The target is a MoaD family protein from Eubacteriales Family XIII. Incertae Sedis.

Target sequence: MKIKYFAYYRQDTGRKSEELDLAPLTVLELLRYLGQRYGKRFSDRILYRGGEDINHQVIVLLNGRNIDFLQGNETIVQREDEVLLFPRIAGG

Starting nanobody sequence: EVQLVESGGGQVETGGSLRLSCQASGSSVSIDDDAWFRQRPGKEREFVATIDDDGEYITYGSSVKGRFTISRDNAKSTVYLQMNSLKPEDTAVYYCYADWEYTYSWGQGTQVTVSS

Here is the predicted structure of the unmutated complex.
Amino acid sequence: MKIKYFAYYRQDTGRKSEELDLAPLTVLELLRYLGQRYGKRFSDRILYRGGEDINHQVIVLLNGRNIDFLQGNETIVQREDEVLLFPRIAGG
Amino acid sequence: EVQLVESGGGQVETGGSLRLSCQASGSSVSIDDDAWFRQRPGKEREFVATIDDDGEYITYGSSVKGRFTISRDNAKSTVYLQMNSLKPEDTAVYYCYADWEYTYSWGQGTQVTVSS
Repeated sequence: MKIKYFAYYRQDTGRKSEELDLAPLTVLELLRYLGQRYGKRFSDRILYRGGEDINHQVIVLLNGRNIDFLQGNETIVQREDEVLLFPRIAGG
Repeated sequence: EVQLVESGGGQVETGGSLRLSCQASGSSVSIDDDAWFRQRPGKEREFVATIDDDGEYITYGSSVKGRFTISRDNAKSTVYLQMNSLKPEDTAVYYCYADWEYTYSWGQGTQVTVSS
């Protein structure tokens, strides 16, 4: 699966993108994995309540679809999938 | 500070075309990634397209793939969205996004209305 990091997520991870060879998992499980991989600053930006939820300040796209229109936290990421992480700003 | 100024919105008939522009102004910074999002009435903001700084990475939302084309002109600090074969469900406020280094900006949005 491919992960692409936008804006300050690039600073948190030190990368624009990466390929991960993981078995299929939920988006929440994937973000927990990434939070452990890159440390507390990144984890706090993408997760909420100690990793029980995805932080609402991140936009998570699975193959160009916001997971809010799918199964949210329980949306399954496949090995071939692409995940984009955009920062959400309350627009106005 | 970089400001994003959208233009090209308006009203068009089903099957028509529009071209949106988003110009980054007030800065000499090199934009890393551009994107377009839209918000349809009563819906949450939806991803439309993204393009990286050299145009080698492009991704489209499934509802627009094959009909919309994202492009950028680095000399003008401008990203474009060519919208063809427009449908009433494309009616939305379209927002541009740009980031550079570790910061980003959203435009204020431009209205697109597709009449049947």

All structures and outcomes here are computed, and none has been checked by experiment.

The first variant, Y102F/Y104G in the nanobody's CDR3 (numbered straight along the chain), comes out behind the starting design in the prediction. Binder Tyr102 shares a backbone hydrogen bond with target Tyr8 and rests against Arg10 and Gln11, whereas Phe keeps only Gln11. Binder Tyr104 covers target Ala7, Tyr8 and Pro87, and Gly, lacking a side chain, leaves them largely bare. The start remains the incumbent.

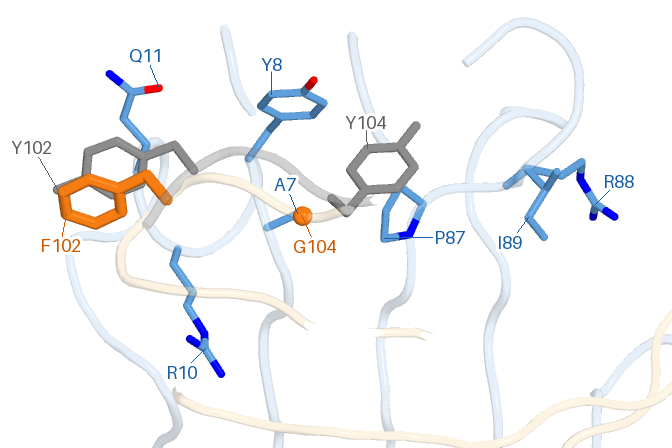
Y102F/Y104G near target Ala7, Tyr8, Arg10, Gln11 and Pro87, with old side chains gray, new ones orange and target residues blue. Dashes in these pictures mark polar contacts in a single prediction; the text goes by what most predictions agree on, which may be fewer bonds.

D53E/Y57T/Y102W/Y104L also lands behind. In CDR2, Tyr57 lies against target Lys4 and hydrogen-bonds to Glu82, but the short Thr hardly reaches either. Trp102 loses the bond to target Tyr8, and Leu104 retains only Ala7, so lost aromatic coverage is a plausible cost.

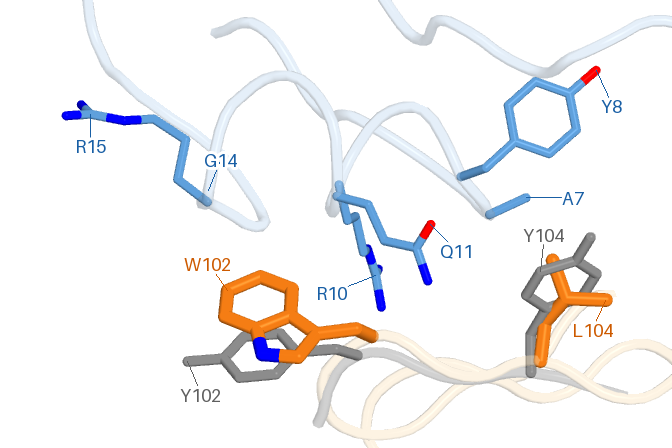
Y102W/Y104L near target Ala7, Tyr8, Arg10 and Gln11, with the old binder overlaid on the new pose.

With A35V/D53F/D99S/Y102K, the prediction again falls behind. The model cannot place this binder reliably, so its contacts are unknown. In the incumbent, CDR3's Asp99 pairs with target Arg10 and bonds to the Ala7 backbone. Removing that acid while putting a Lys nearby could be unfavorable.

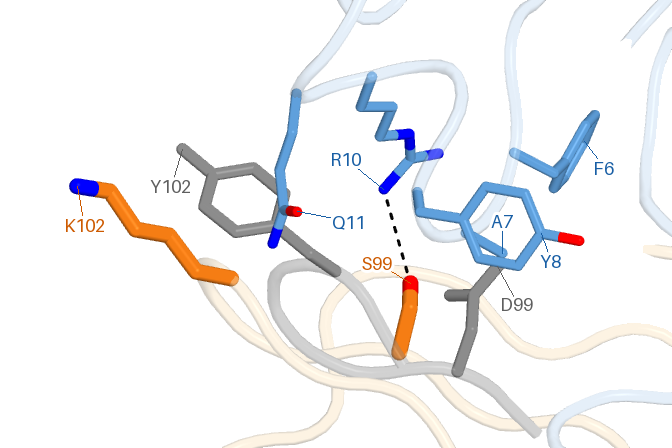
Y102K/D99S with target Phe6, Ala7, Tyr8, Arg10 and Gln11.

D33S/T59V comes out about level. In CDR1, Ser33 gives up the Asp's salt bridges to target Lys4 and Arg10, but hydrogen-bonds to Arg10 and stays against Phe6. In CDR2, Val59 cannot make the Thr's bond to target Glu82. These polar contacts seem negotiable here, though neither swap is kept.

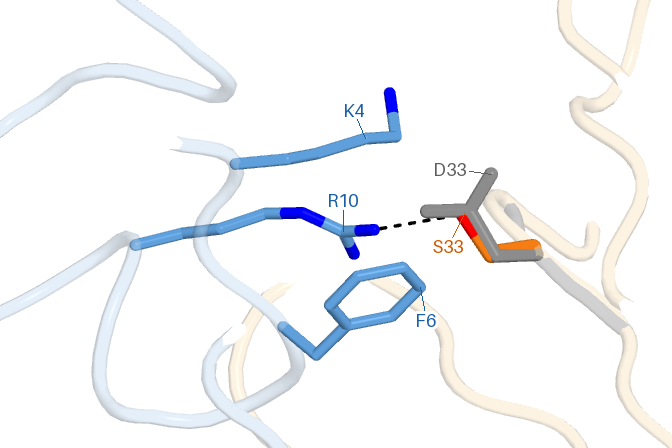
D33S with target Lys4, Phe6 and Arg10.

D33G/E101L/Y102V ends up behind, with no dependable binding geometry. Binder Glu101 only grazes the target, so stripping Asp33's side chain and Tyr102's ring seems the likelier trouble.

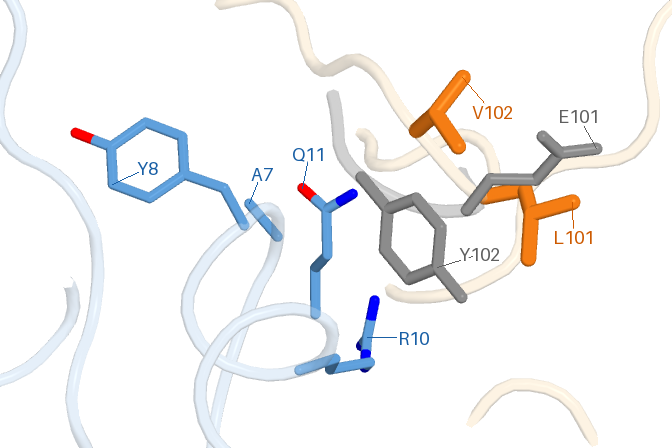
Y102V/E101L near target Ala7, Tyr8, Arg10 and Gln11, with the variant overlaid on the earlier pose.

The prediction puts D32T/Y57N/Y97E/Y104F far behind. Its placement is uncertain too. One suspect is Glu97 in CDR3, which brings a charge where Tyr meets the nonpolar target residues Phe6, Phe86 and Pro87. Asp32's salt bridge to target Arg10 and the ring at 57 are also removed.

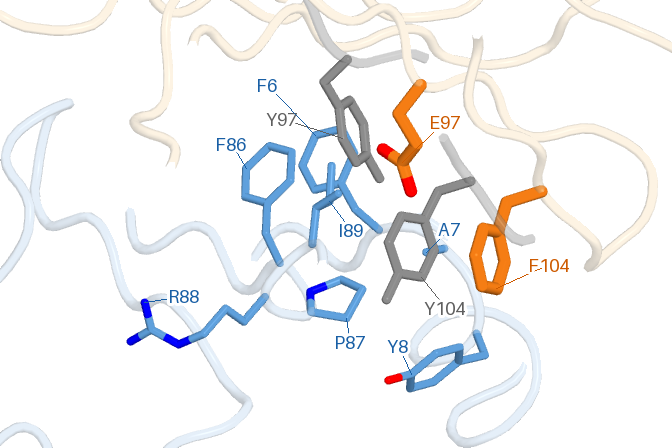
Y104F/Y97E with target Phe6, Ala7, Tyr8, Phe86 and Pro87.

Y57W/Y104F comes out far ahead and becomes the incumbent. Trp57 keeps the Tyr's contacts with target Lys4 and Glu82 and extends to Lys2, Ser17 and Leu84. A broad indole suits these strands, since lysines offer long hydrocarbon stems as well as charge. Phe104 touches the same residues as Tyr did, which suggests that Trp57 contributes more, although the pair is not separated.

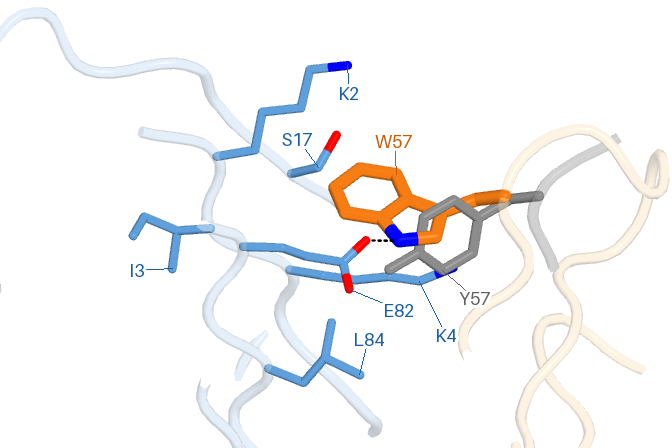
Y57W with target Lys2, Lys4, Ser17, Glu82 and Leu84.

D32Y/Y97W/E101D moves ahead in the prediction, and all three swaps carry forward. In CDR1, Tyr32 trades salt bridges with target Arg10 and Lys16 for a ring lying against both. Trp97 presents a larger face to target Phe6 and Phe86, while Asp101 loses a backbone bond to Arg10. Elsewhere, binder Asp52 gains a salt bridge to target Lys16 and Phe104 reaches Ile89. The added aromatic surface may outweigh the lost polar contacts.

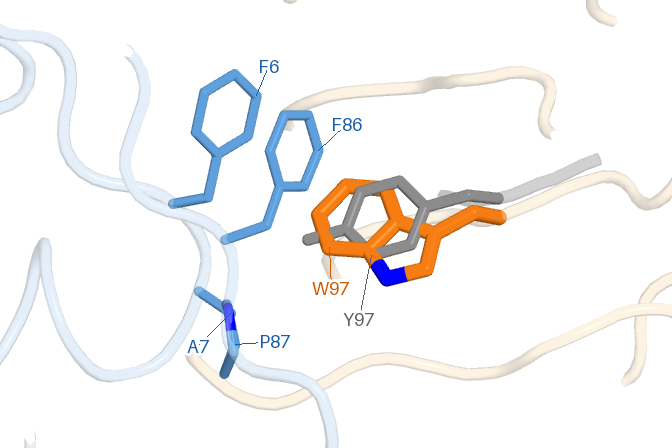
Y97W with target Phe6, Ala7, Phe86 and Pro87.

Y32F/D34M/D54E/T59S comes out ahead as well, taking over as incumbent. Phe32 holds the same contacts without a hydroxyl, and Met34 has no lasting contact with the target. In CDR2, the longer Glu54 forms a salt bridge with target Lys16, which Asp only brushed. Ser59 preserves the bond to target Glu82 with less bulk, while framework Phe47 reaches target Leu84 and binder Ser62 gains a backbone bond to Gly64. Any of these could contribute.

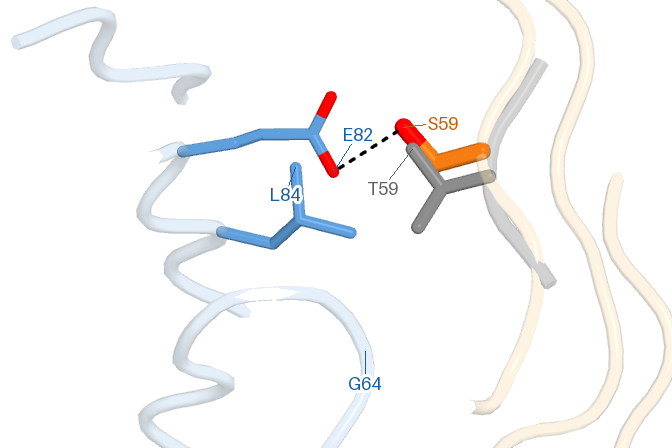
T59S with target Gly64, Glu82 and Leu84.

F32D/W57D/T103P drops far behind the incumbent. Both new aspartates find salt bridges, Asp32 with target Arg10 and Lys16, and Asp57 with Lys2 and Lys4. However, two rings are gone, Asp57 sits near the like-charged target Glu82, and Pro103 loses the Thr's bond to the target's Gly91 backbone. Charge pairing appears to be a poor substitute for coverage.

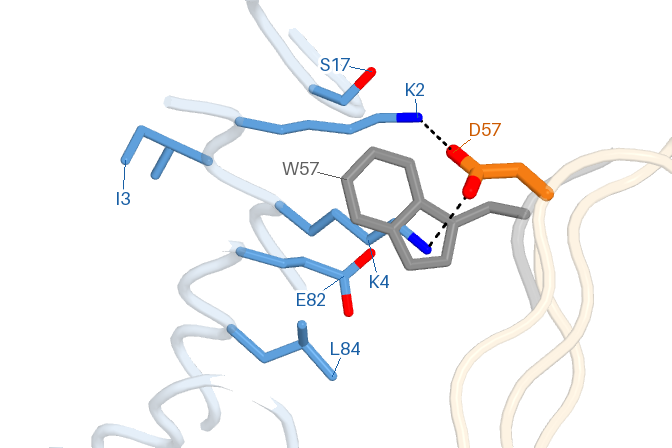
W57D with target Lys2, Lys4, Ser17, Glu82 and Leu84.

For D52Q/D53Q, the prediction comes in behind. Neutral Gln52 touches target Lys4 but gives up the salt bridge to Lys16, and binder Glu54 loses its bridge too. Position 53 stays marginal, so weaker pairing between CDR2 and that lysine is the likely cause.

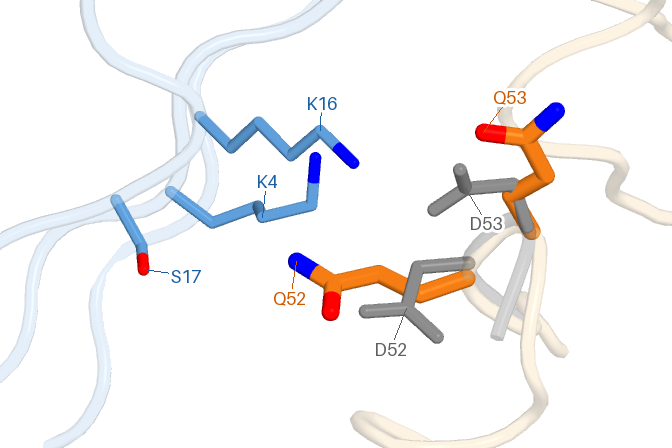
D52Q/D53Q with target Lys4, Lys16 and Ser17.

E56D/S59K trails far behind. Asp56 gives up only a glancing contact, and Lys59 makes a salt bridge with target Glu82. Yet the binder's Phe47 loses target Leu84, Trp57 loses Lys2 and Glu54 loses Lys16. The long Lys may unsettle its neighbors.

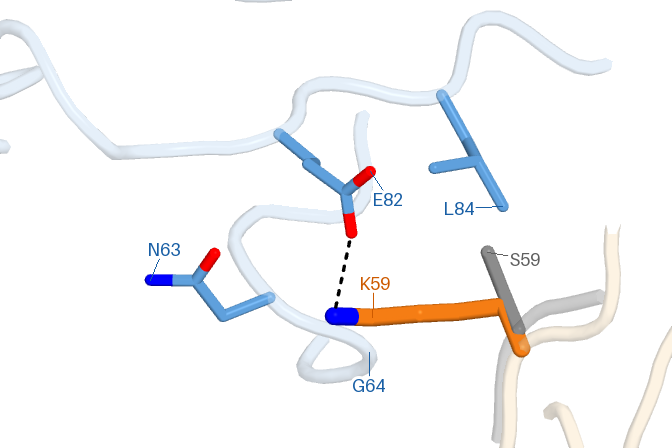
S59K with target Asn63, Gly64, Glu82 and Leu84.

S59I/Y102W likewise comes out far behind. Trp102 reproduces the Tyr's contacts, which points suspicion at Ile59. It cannot hydrogen-bond to target Glu82, and it touches Leu84 while binder Phe47 loses that contact. Binder Phe32 and Glu54 also let go of target Lys16.

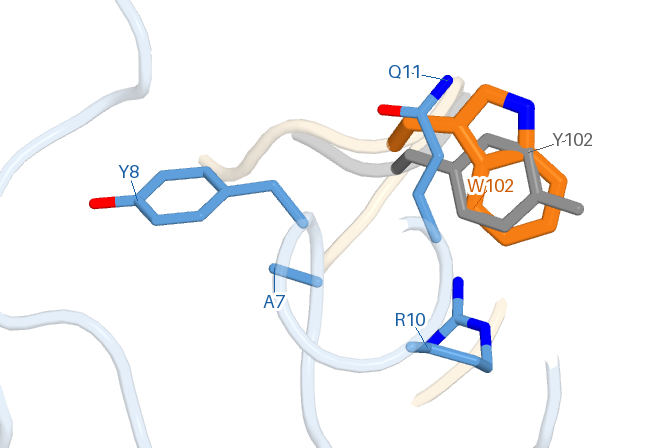
Y102W with target Ala7, Tyr8, Arg10 and Gln11.

The prediction leaves D33Y/S59P far behind. Tyr33 stays against target Phe6 and bonds to the Lys16 backbone, but forfeits the salt bridge to Lys4. Pro59 has no hydroxyl for target Glu82 and may distort the local backbone, as binder Ser62 loses its bond to Gly64 and Trp57 slips off Lys2 and Ser17.

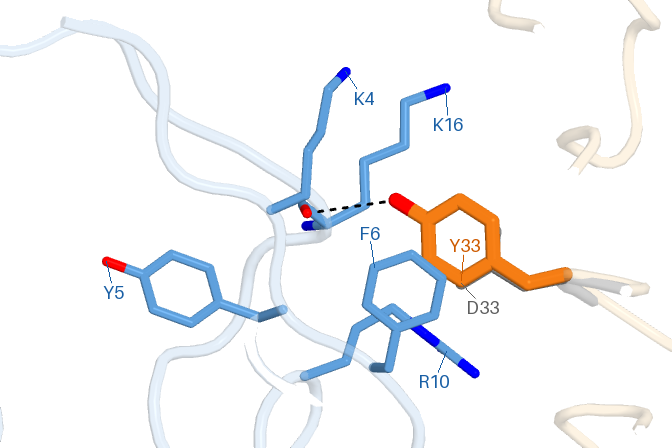
D33Y with target Lys4, Phe6, Arg10 and Lys16.

F32L/W57N/S59R falls far behind too. Leu32 merely skims target Arg10, and Asn57 reduces the Trp's broad footprint to a faint touch on Lys4. Arg59 pairs with target Glu82 but approaches the positive Lys2. Once more, a new salt bridge does not seem to make up for missing rings.

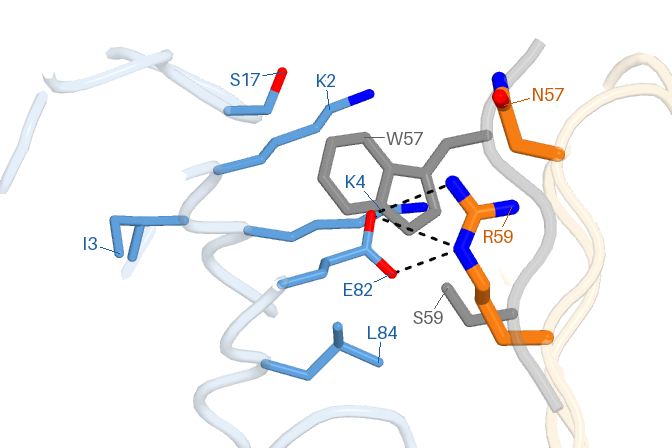
W57N/S59R with target Lys2, Lys4, Ser17, Glu82 and Leu84.

S59T/W97Y/F104Y, which restores three starting residues, comes out far behind. The binder shifts on the target: Tyr104 moves from the Phe's site on Pro87, Ile89 and Ala90 to Ala7 and Gln11, Tyr97 loses Phe86, and Phe32 leaves Arg10 and Lys16. Thr59 still bonds to target Glu82. These modest swaps may matter because they jointly set how the binder sits.

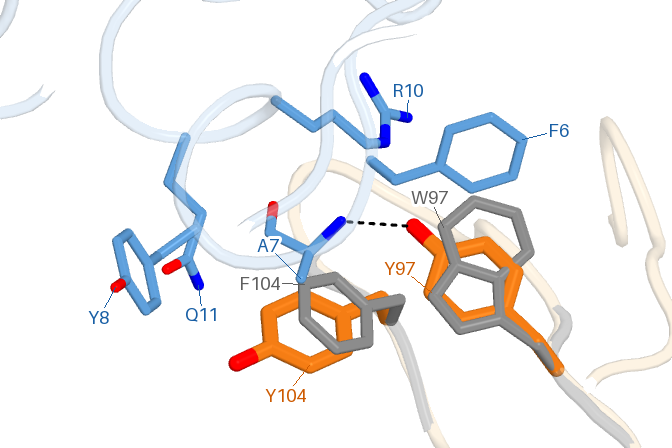
F104Y/W97Y near target Phe6, Ala7, Tyr8, Arg10 and Gln11, with the old binder overlaid on the new pose.

W57E/Y102H is far behind in the prediction. Glu57 forms salt bridges with target Lys2 and Lys4 but abandons Ser17, Glu82 and Leu84. His102 hydrogen-bonds to target Gln11 while losing Tyr8 and Arg10. Both swaps shrink the covered surface, which probably costs more than the polar contacts return.

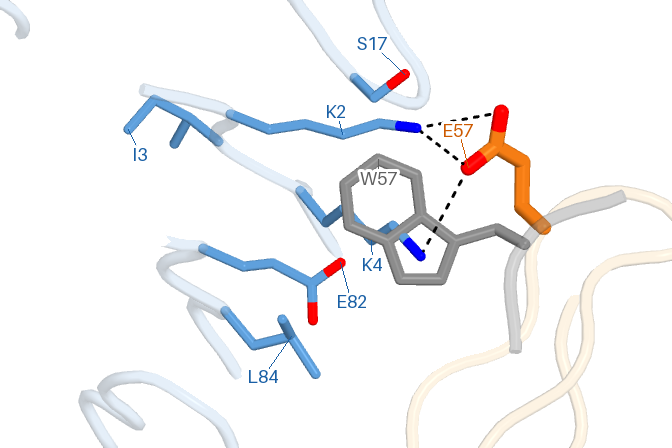
W57E with target Lys2, Lys4, Ser17, Glu82 and Leu84.

The best design overall is the incumbent established by Y32F/D34M/D54E/T59S. It carries D32F/D34M/D54E/Y57W/T59S/Y97W/E101D/Y104F relative to the start and comes out far ahead of it, with a confidently predicted interface.

Final sequence: EVQLVESGGGQVETGGSLRLSCQASGSSVSIFDMAWFRQRPGKEREFVATIDDEGEWISYGSSVKGRFTISRDNAKSTVYLQMNSLKPEDTAVYYCWADWDYTFSWGQGTQVTVSS

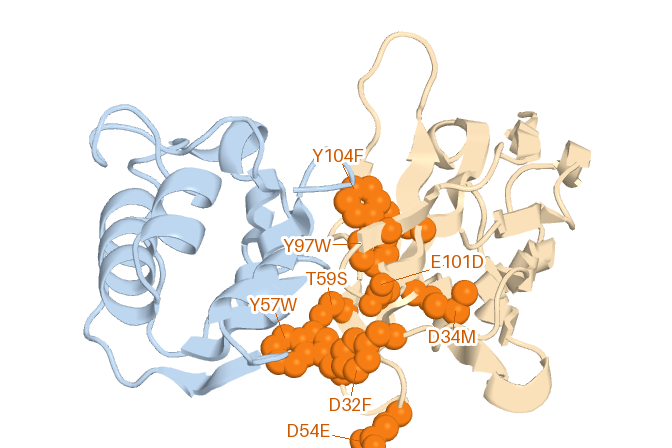
The final complex, with the target pale blue, the binder pale orange and side chains that differ from the start as orange spheres.

Every variant combines swaps, so preferences at single positions are inferences. The predictions chiefly favor broad aromatic coverage: binder Trp57 across target Lys2, Lys4, Ser17, Glu82 and Leu84, Trp97 on Phe6, Ala7 and Phe86, Phe104 on Pro87, Ile89 and Ala90, and Phe32 along Arg10 and Lys16. Binder Tyr102 stays beside target Tyr8, Arg10 and Gln11, and framework Phe37 and Phe47 help cover target Phe86.

Around those rings, the predictions favor acids that reach the target's basic residues, with binder Asp52 and Glu54 at Lys16, Asp99 at Arg10 and, perhaps less strictly, Asp33 at Lys4. Position 59 does best as a small Ser bonded to target Glu82. They disfavor small or acidic residues at 57, bulky residues or Pro at 59, replacing Tyr102, and neutralizing the acids near target Lys16.